# Redesigning a minibinder against a DUF4326 domain-containing protein

This site posed a mixed chemical problem: exposed aromatic rings on a helix, acidic side chains close by, and flanking loops offering polar backbone groups. An 80-residue helical minibinder had to cover the rings without stranding the charges.

Target, a DUF4326 domain-containing protein (possibly one domain of it): MPERIQRKRTAGWRMPEGAIYVGRPSRWGNPIRITPERGRFCTMYRVHGSPLDLTGGPSYCDMATARHFAAWLFECDLLNGRYPNYPSLDQIRRELAGHDLACWCPPRRVSPNGSLCEINCHADVLLEIANSQDEQGSVTP

Starting binder: GLEEELKGLSLEEKVKILAKRFAETKSEKIKDEIVMIFVKYLVEGDFDEVMRLMRRNKVEDELRKRIAKGYGEWSRINNQ

Modelled complex:
């Protein structure tokens, strides 16, 4: 089963064979950016770059929350065709299916109810799209 | 109110009903109320589970974006 893995900065860490890095600046990077900004009492994390963000996007009080919403908004924009310069859904399925996908984000965690937390970053969205395709209806190229 | 109509239902049932009401109503006031209820669920409940349910029940694009905005506004007010 393909997995989302965390790329590490530690000496000796290597990208596993067959894994694909999907963070920036690769073509698979999340078009939605998280940018720190000064809040009155703490750092806020602004989630911006959605094509519909006319006013700069929302801010959140911690990075984990910002990652969740960035991934959630990425999924929404991607599935609604809002990224004309991003690889197509067909390209995602064709090129990423069966590969572990690497990014810097923390691993997915098990929620309190025992289920795997499904979406922690945009790479989790890519992993799901790439590997959940129904192949029964496809005609070979 | 609207929240009282949902008393006793499971979280998933609440998500489904609220999403349907959002899609059906023409009232911005009711849409705003629904967004606020979702933000409350995220703030006061199991954030990850609420996010999962909204994603699995394919809540519509407009609602999803307004919830993201509303939670961000809550974050600014309550943490800054």
């Amino acid at each position: 089963m393909p997995e989302r893995i965390q790329r590490k900065r530690t000496a000796g860490w290597r990208m596993p064979e067959g894994a694909i890095y999907v963070g920036r600046p690769s073509r698979w990077g999340n078009p939605i950016r998280i940018t720190p900004e000064r809040g009155r009492f703490c750092t806020m994390y602004r989630v911006h770059g959605s094509p519909l963000d006319l006013t700069g996007g929302p801010s959140y009080c911690d990075m984990a929350t910002a990652r969740h919403f960035a991934a959630w908004l990425f999924e929404c924009d991607l599935l609604n065709g809002r990224y004309p310069n991003y690889p197509s859904l067909d390209q995602i399925r064709r090129e990423l299916a069966g590969h572990d996908l690497a990014c810097w984000c923390p691993p997915r965690r098990v929620s309190p109810n025992g289920s795997l937390c499904e979406i922690n970053c945009h790479a989790d969205v890519l992993l799901e799209i790439a590997n959940s395709q129904d192949e029964q209806g496809s005609v070979t190229p | 109110g609207l929240e009282e109509e949902l008393k006793g239902l499971s979280l998933e049932e609440k998500v489904k009903i609220l999403a349907k009401r959002f899609a059906e109503t023409k009232s911005e006031k009711i849409k705003d109320e629904i967004v606020m209820i979702f933000v409350k669920y995220l703030v006061e409940g199991d954030f990850d589970e609420v996010m999962r349910l909204m994603r699995r029940n394919k809540v519509e694009d407009e609602l999803r974006k307004r919830i993201a905005k509303g939670y961000g506004e809550w974050s600014r007010i309550n943490n800054q």

Nothing here was measured; both the structures and the outcomes came from computational prediction. Every mutation was in the binder, and each variant was compared with the parent, the best design up to that point.

## G to A at position 72

The thing to know about G to A at position 72 is that it greatly weakened the predicted interaction. This helix 5 glycine had grazed target P58, S59 and Y60, and alanine left no reliable pose. Those contacts did not explain why one methyl cost so much. The parent stayed.

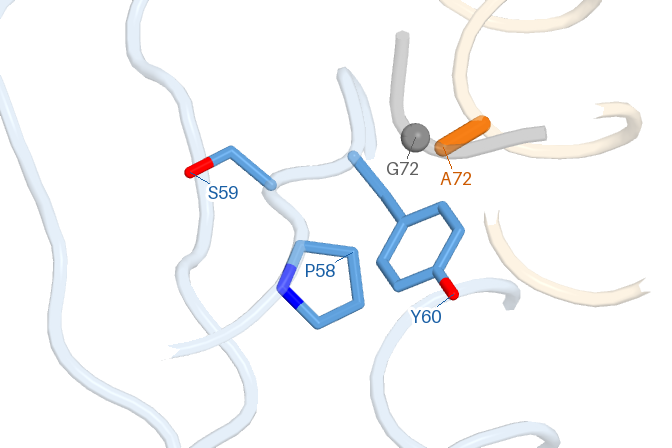
G to A at position 72 beside target P58, S59 and Y60, with old side chains gray, new ones orange and target residues blue. These views use one predicted model apiece and draw its polar contacts as dashes; the text counts only contacts that most of the models share.

## I to R at position 67, A to R at position 68

Taken together, arginines at positions 67 and 68 appeared to disfavor predicted binding heavily, and were dropped. In helix 5, I67 had rested on target W72, while A68 met target F69 and L73 and hydrogen-bonded through its backbone to Y60. No dependable pose remained, plausibly because long, charged side chains suited this hydrophobic patch poorly.

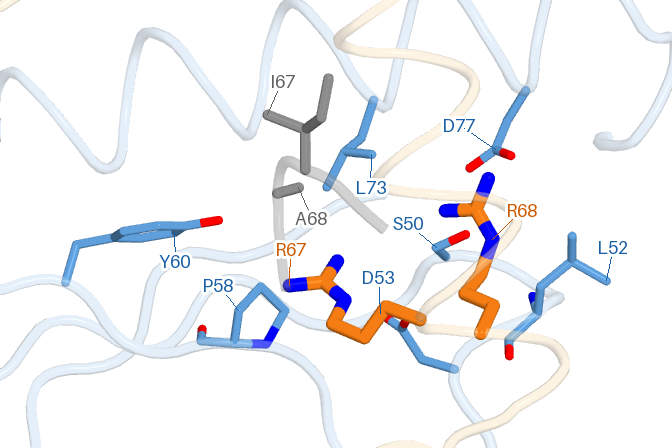
Arginines at positions 67 and 68, overlaid on the parent's pose near target Y60, L73 and D77.

## F to L at position 38

Consider F to L at position 38, which improved predicted binding and gave a new parent. Neither residue at this helix 3 position touched the target consistently. The contacts offered no explanation, though packing within the binder may have changed.

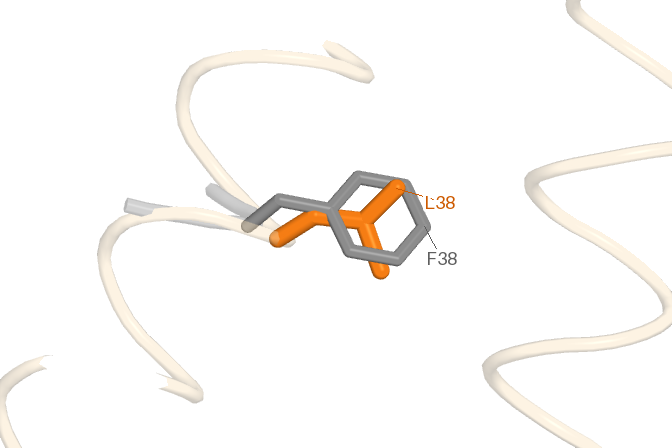
F to L at position 38, with no target residue close enough to draw.

## K to R at position 26, D to S at position 61

K to R at position 26 with D to S at position 61 strengthened the modelled interaction, and both were kept. Loop position 26 made no steady target contact either way. In helix 5, S61 stayed against target C76, lost aspartate's hydrogen bond to N80, and replaced its salt bridge to R82 with a hydrogen bond. That charge pair seemed dispensable, but neither mutation could be credited alone.

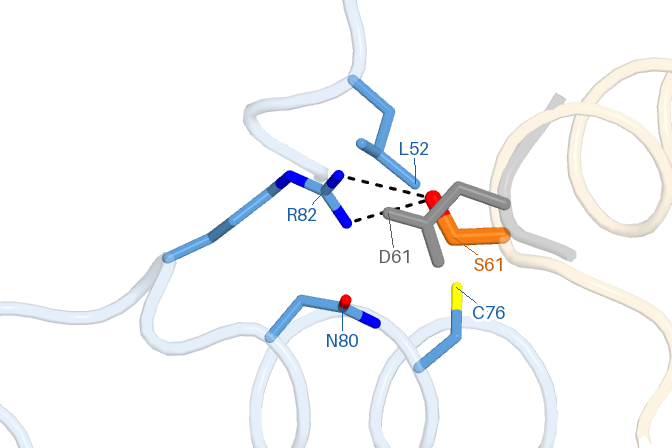
D to S at position 61 near target C76, N80 and R82.

## L to Y at position 42, G to E at position 72

As a pair, L to Y at position 42 and G to E at position 72 appeared to disfavor predicted binding severely, and were discarded. Helix 3's L42 had brushed target F69, and G72 the target's P58 to Y60 stretch. The variant had no trustworthy pose. A carboxylate against that loop was one suspect, though the bulky tyrosine was another.

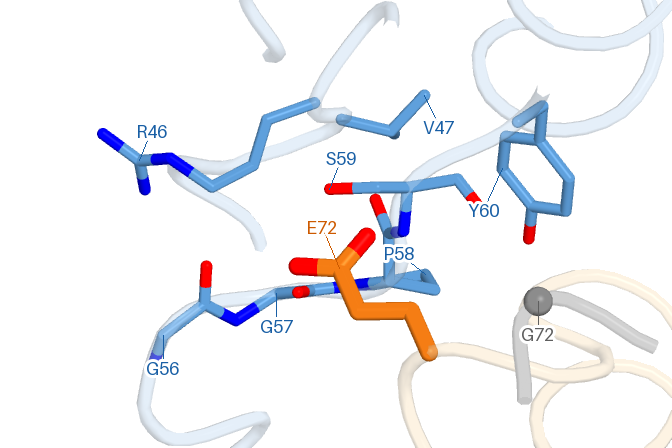
G to E at position 72, overlaid on the parent's pose near target P58, S59 and Y60.

## R to H at position 64, Y to R at position 71

Consider R to H at position 64 with Y to R at position 71, which made predicted binding far worse and went no further. From helix 5, R64 had contacted target W72, C76 and E75, while Y71 lay against target Y60, T65 and F69. No convincing pose emerged. Replacing a ring with a charge among aromatics may have hurt, but was not tested separately.

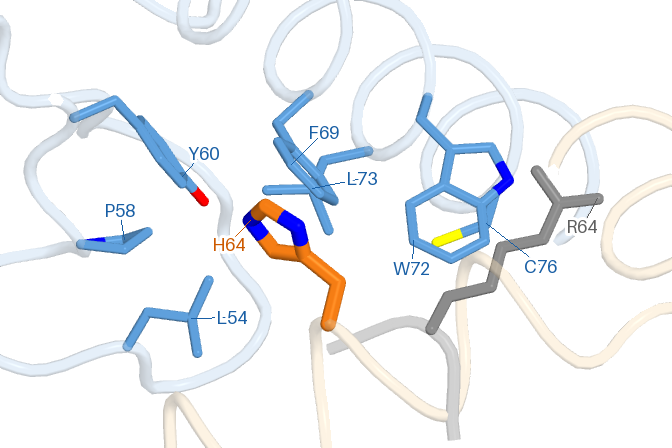
R to H at position 64, overlaid on the parent's pose near target W72, L73 and C76.

## M to Q at position 51

The thing to know about M to Q at position 51 is that it weakened the predicted interaction, so methionine stayed. This helix 4 residue had nestled against target F69 and W72. Glutamine kept W72 and hydrogen-bonded to target H68, but lost F69, and other contacts slipped too. An amide apparently could not replace nonpolar contact with those rings.

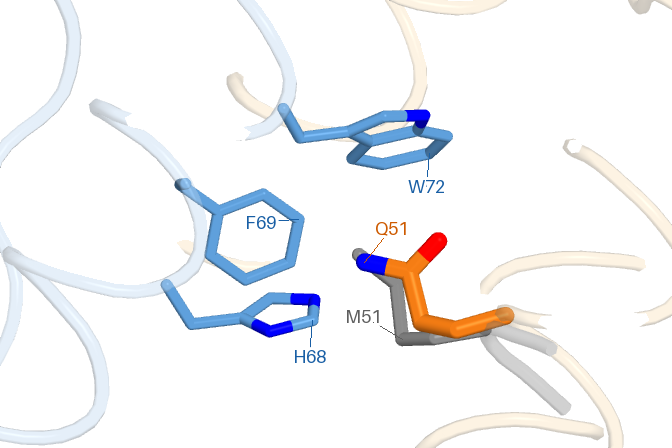
M to Q at position 51 beside target H68, F69 and W72.

## D to T at position 46, N to M at position 79

Together, D to T at position 46 and N to M at position 79 appeared to disfavor modelled binding, and were dropped. Loop residue D46 had hydrogen-bonded to target S111 and N113, whereas threonine merely leaned on N113. Helix 5's position 79 touched target C61 either way, making the lost hydrogen bonds the likelier cause.

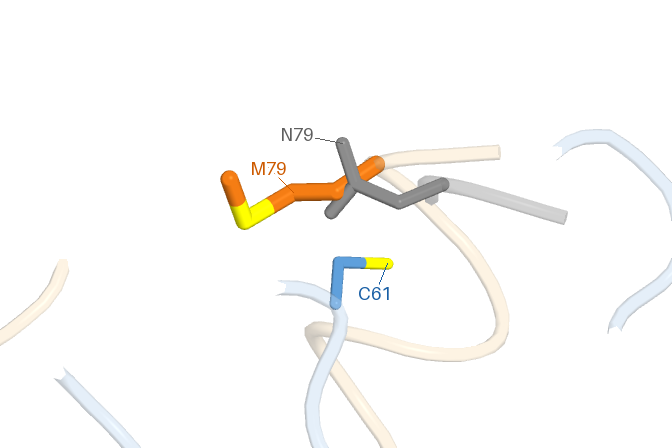
N to M at position 79 beside target C61.

## L to M at position 42, K to F at position 65

Consider L to M at position 42 with K to F at position 65, which improved predicted binding and became the parent. M42 settled onto target F69, which leucine had only skimmed. In helix 5, F65 kept lysine's contact with target L52 and added D53, while binder K69 gained a hydrogen bond to target T55. Fuller packing at either position could have been responsible.

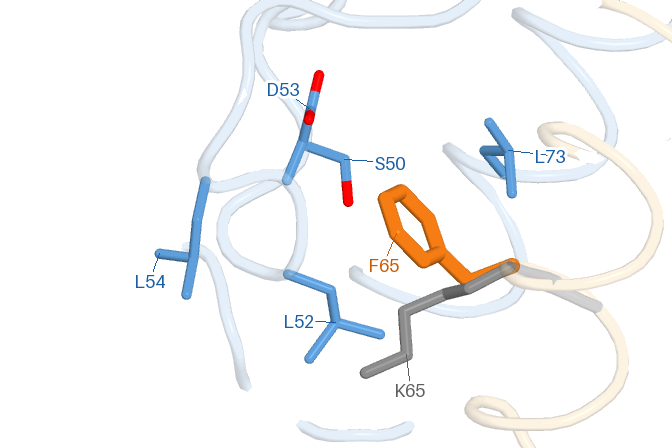
K to F at position 65 near target S50, L52, D53 and L73.

## R to A at position 64

R to A at position 64 strengthened the computed interaction and was carried forward. Alanine gave up the salt bridge to target E75 but still touched W72 and C76. Binder V59 now reached target W72, and binder S61 gained a backbone hydrogen bond to target N80. The shorter side chain perhaps let its neighbors settle closer.

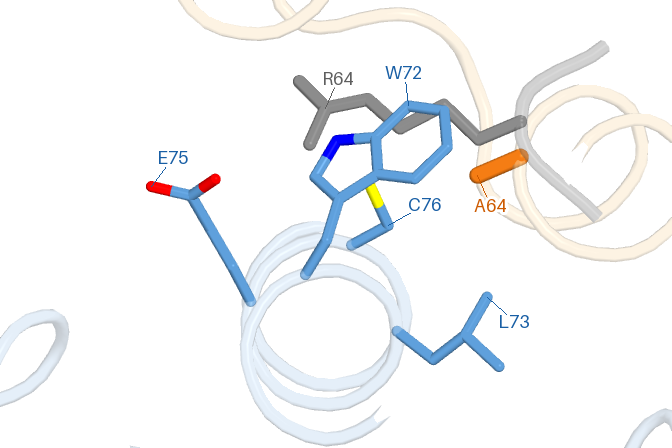
R to A at position 64 near target W72, E75 and C76.

## S to E at position 75

Taken on its own, S to E at position 75 appeared neutral for predicted binding, and serine stayed. This helix 5 residue had scarcely reached target C61. Glutamate packed against target Y60 and C61 and hydrogen-bonded to the C61 backbone, but repulsion from nearby target D62 may have cancelled the gain.

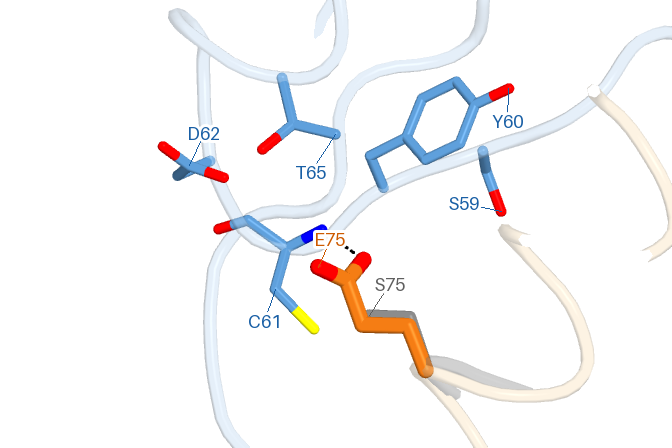
S to E at position 75 near target Y60, C61 and D62.

## R to Y at position 55, F to Y at position 65

Consider tyrosines at positions 55 and 65, which sharply worsened predicted binding and were not kept. Helix 4's R55 had formed salt bridges with target E75, E118 and E128; tyrosine offered only hydrogen bonds to E75 and E128, plus packing. Y65 hydrogen-bonded to target S50 but lost D53. Removing the countercharge from an acidic cluster was a plausible cause, though not an isolated one.

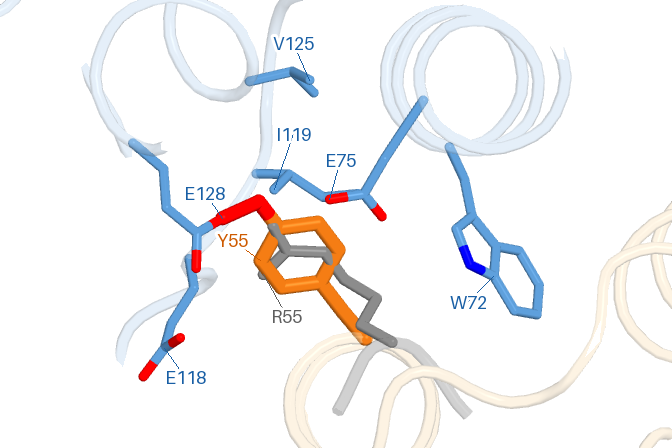
R to Y at position 55 among target E75, E118, I119 and E128.

## G to S at position 72

The thing to know about G to S at position 72 is that it left the predicted interaction about the same, so glycine remained. Serine fitted against target P58 and Y60 and hydrogen-bonded to the S59 backbone. Size alone therefore seemed not to explain the alanine result. The hydroxyl may have paid for its own bulk, although the parent had also changed since then.

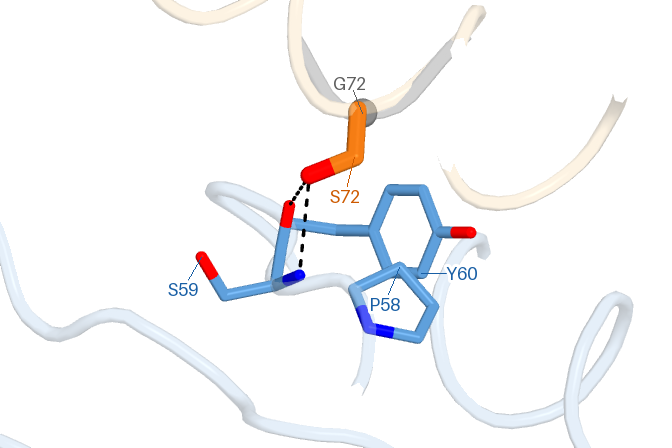
G to S at position 72 beside target P58, S59 and Y60.

## N to A at position 79

By itself, N to A at position 79 appeared binding-neutral in the prediction, and was not adopted. Alanine lost asparagine's contact with target C61, suggesting that this contact near the binder's end contributed little.

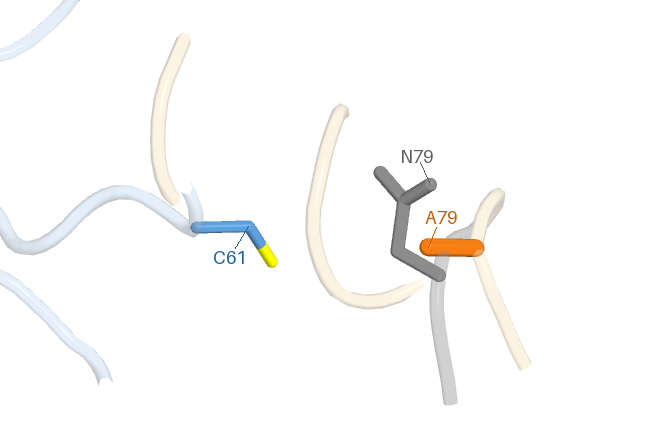
N to A at position 79 near target C61.

## E to V at position 62

Consider E to V at position 62, which left predicted binding roughly unchanged. In helix 5, valine packed against target L52, which glutamate had hardly touched. The extra nonpolar contact brought no clear benefit, and the parent stood.

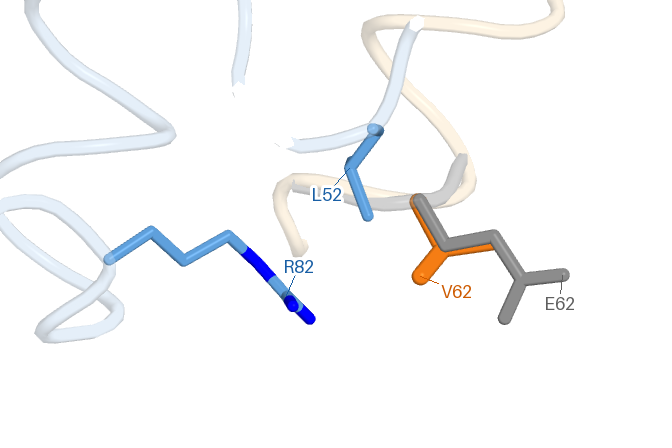
E to V at position 62 near target L52 and R82.

## R to E at position 55

R to E at position 55 weakened the modelled interaction and was dropped. Glutamate still touched target W72 and I119 and hydrogen-bonded to H68, but lost arginine's salt bridges. Binder K58 stepped in to pair with target E75 and E128, perhaps softening the cost of adding acid to an acidic cluster.

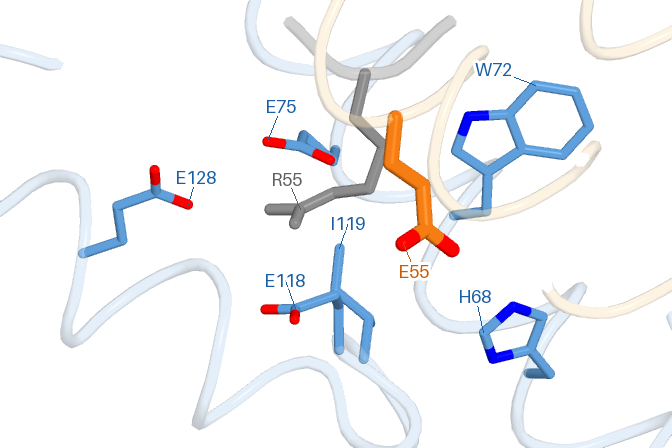
R to E at position 55 among target H68, E75, E118 and E128.

## R to G at position 55, A to E at position 68

Combined, R to G at position 55 and A to E at position 68 appeared to disfavor predicted binding strongly, and were discarded. Glycine removed the partner for the target's glutamates, while E68 put a charge where alanine had fitted against target P58, F69 and L73. Either could have explained why no reliable pose was found.

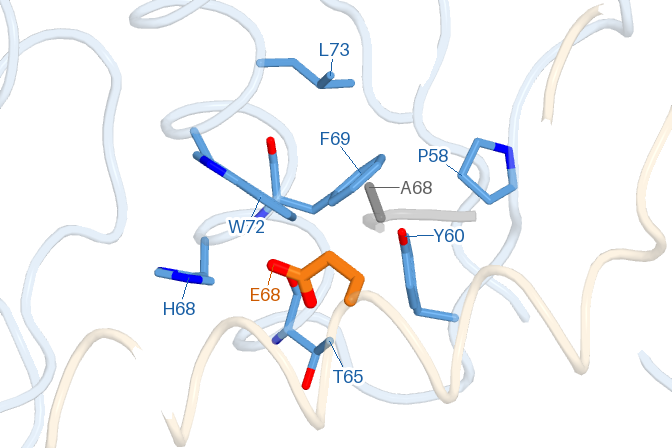
A to E at position 68 near target P58, Y60, F69 and L73.

## The final design and what the predictions favored

The best design carried R26, L38, M42, S61, A64 and F65. It was predicted to bind far better than the start, with a confidently modelled interface.

Final binder: GLEEELKGLSLEEKVKILAKRFAETRSEKIKDEIVMILVKYMVEGDFDEVMRLMRRNKVESELAFRIAKGYGEWSRINNQ

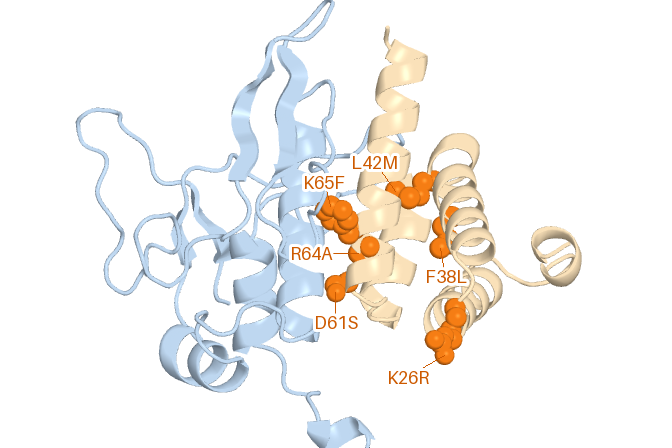
The final complex, with the target pale blue, the binder pale orange and side chains differing from the start as orange spheres.

The predictions favored nonpolar cover for target F69 and W72, supplied by binder M42, F47, M51, M54, V59, I67 and Y71, with methionine preferred over glutamine at 51. They favored arginine at binder position 55, facing target E75, E118 and E128. Along helix 5, they favored alanine at 64 and glycine or serine at 72. Support for binder S61 near target N80 and R82, F65 against target L52 and L73, and a small A68 came only from paired mutations.

The predictions argued against alanine at 72 and an acid at 55 and, less directly, against any loss of the positive charge at 55 or charged side chains at 67, 68, 71 and 72. Extra contacts at 62 and 75 brought no clear predicted gain.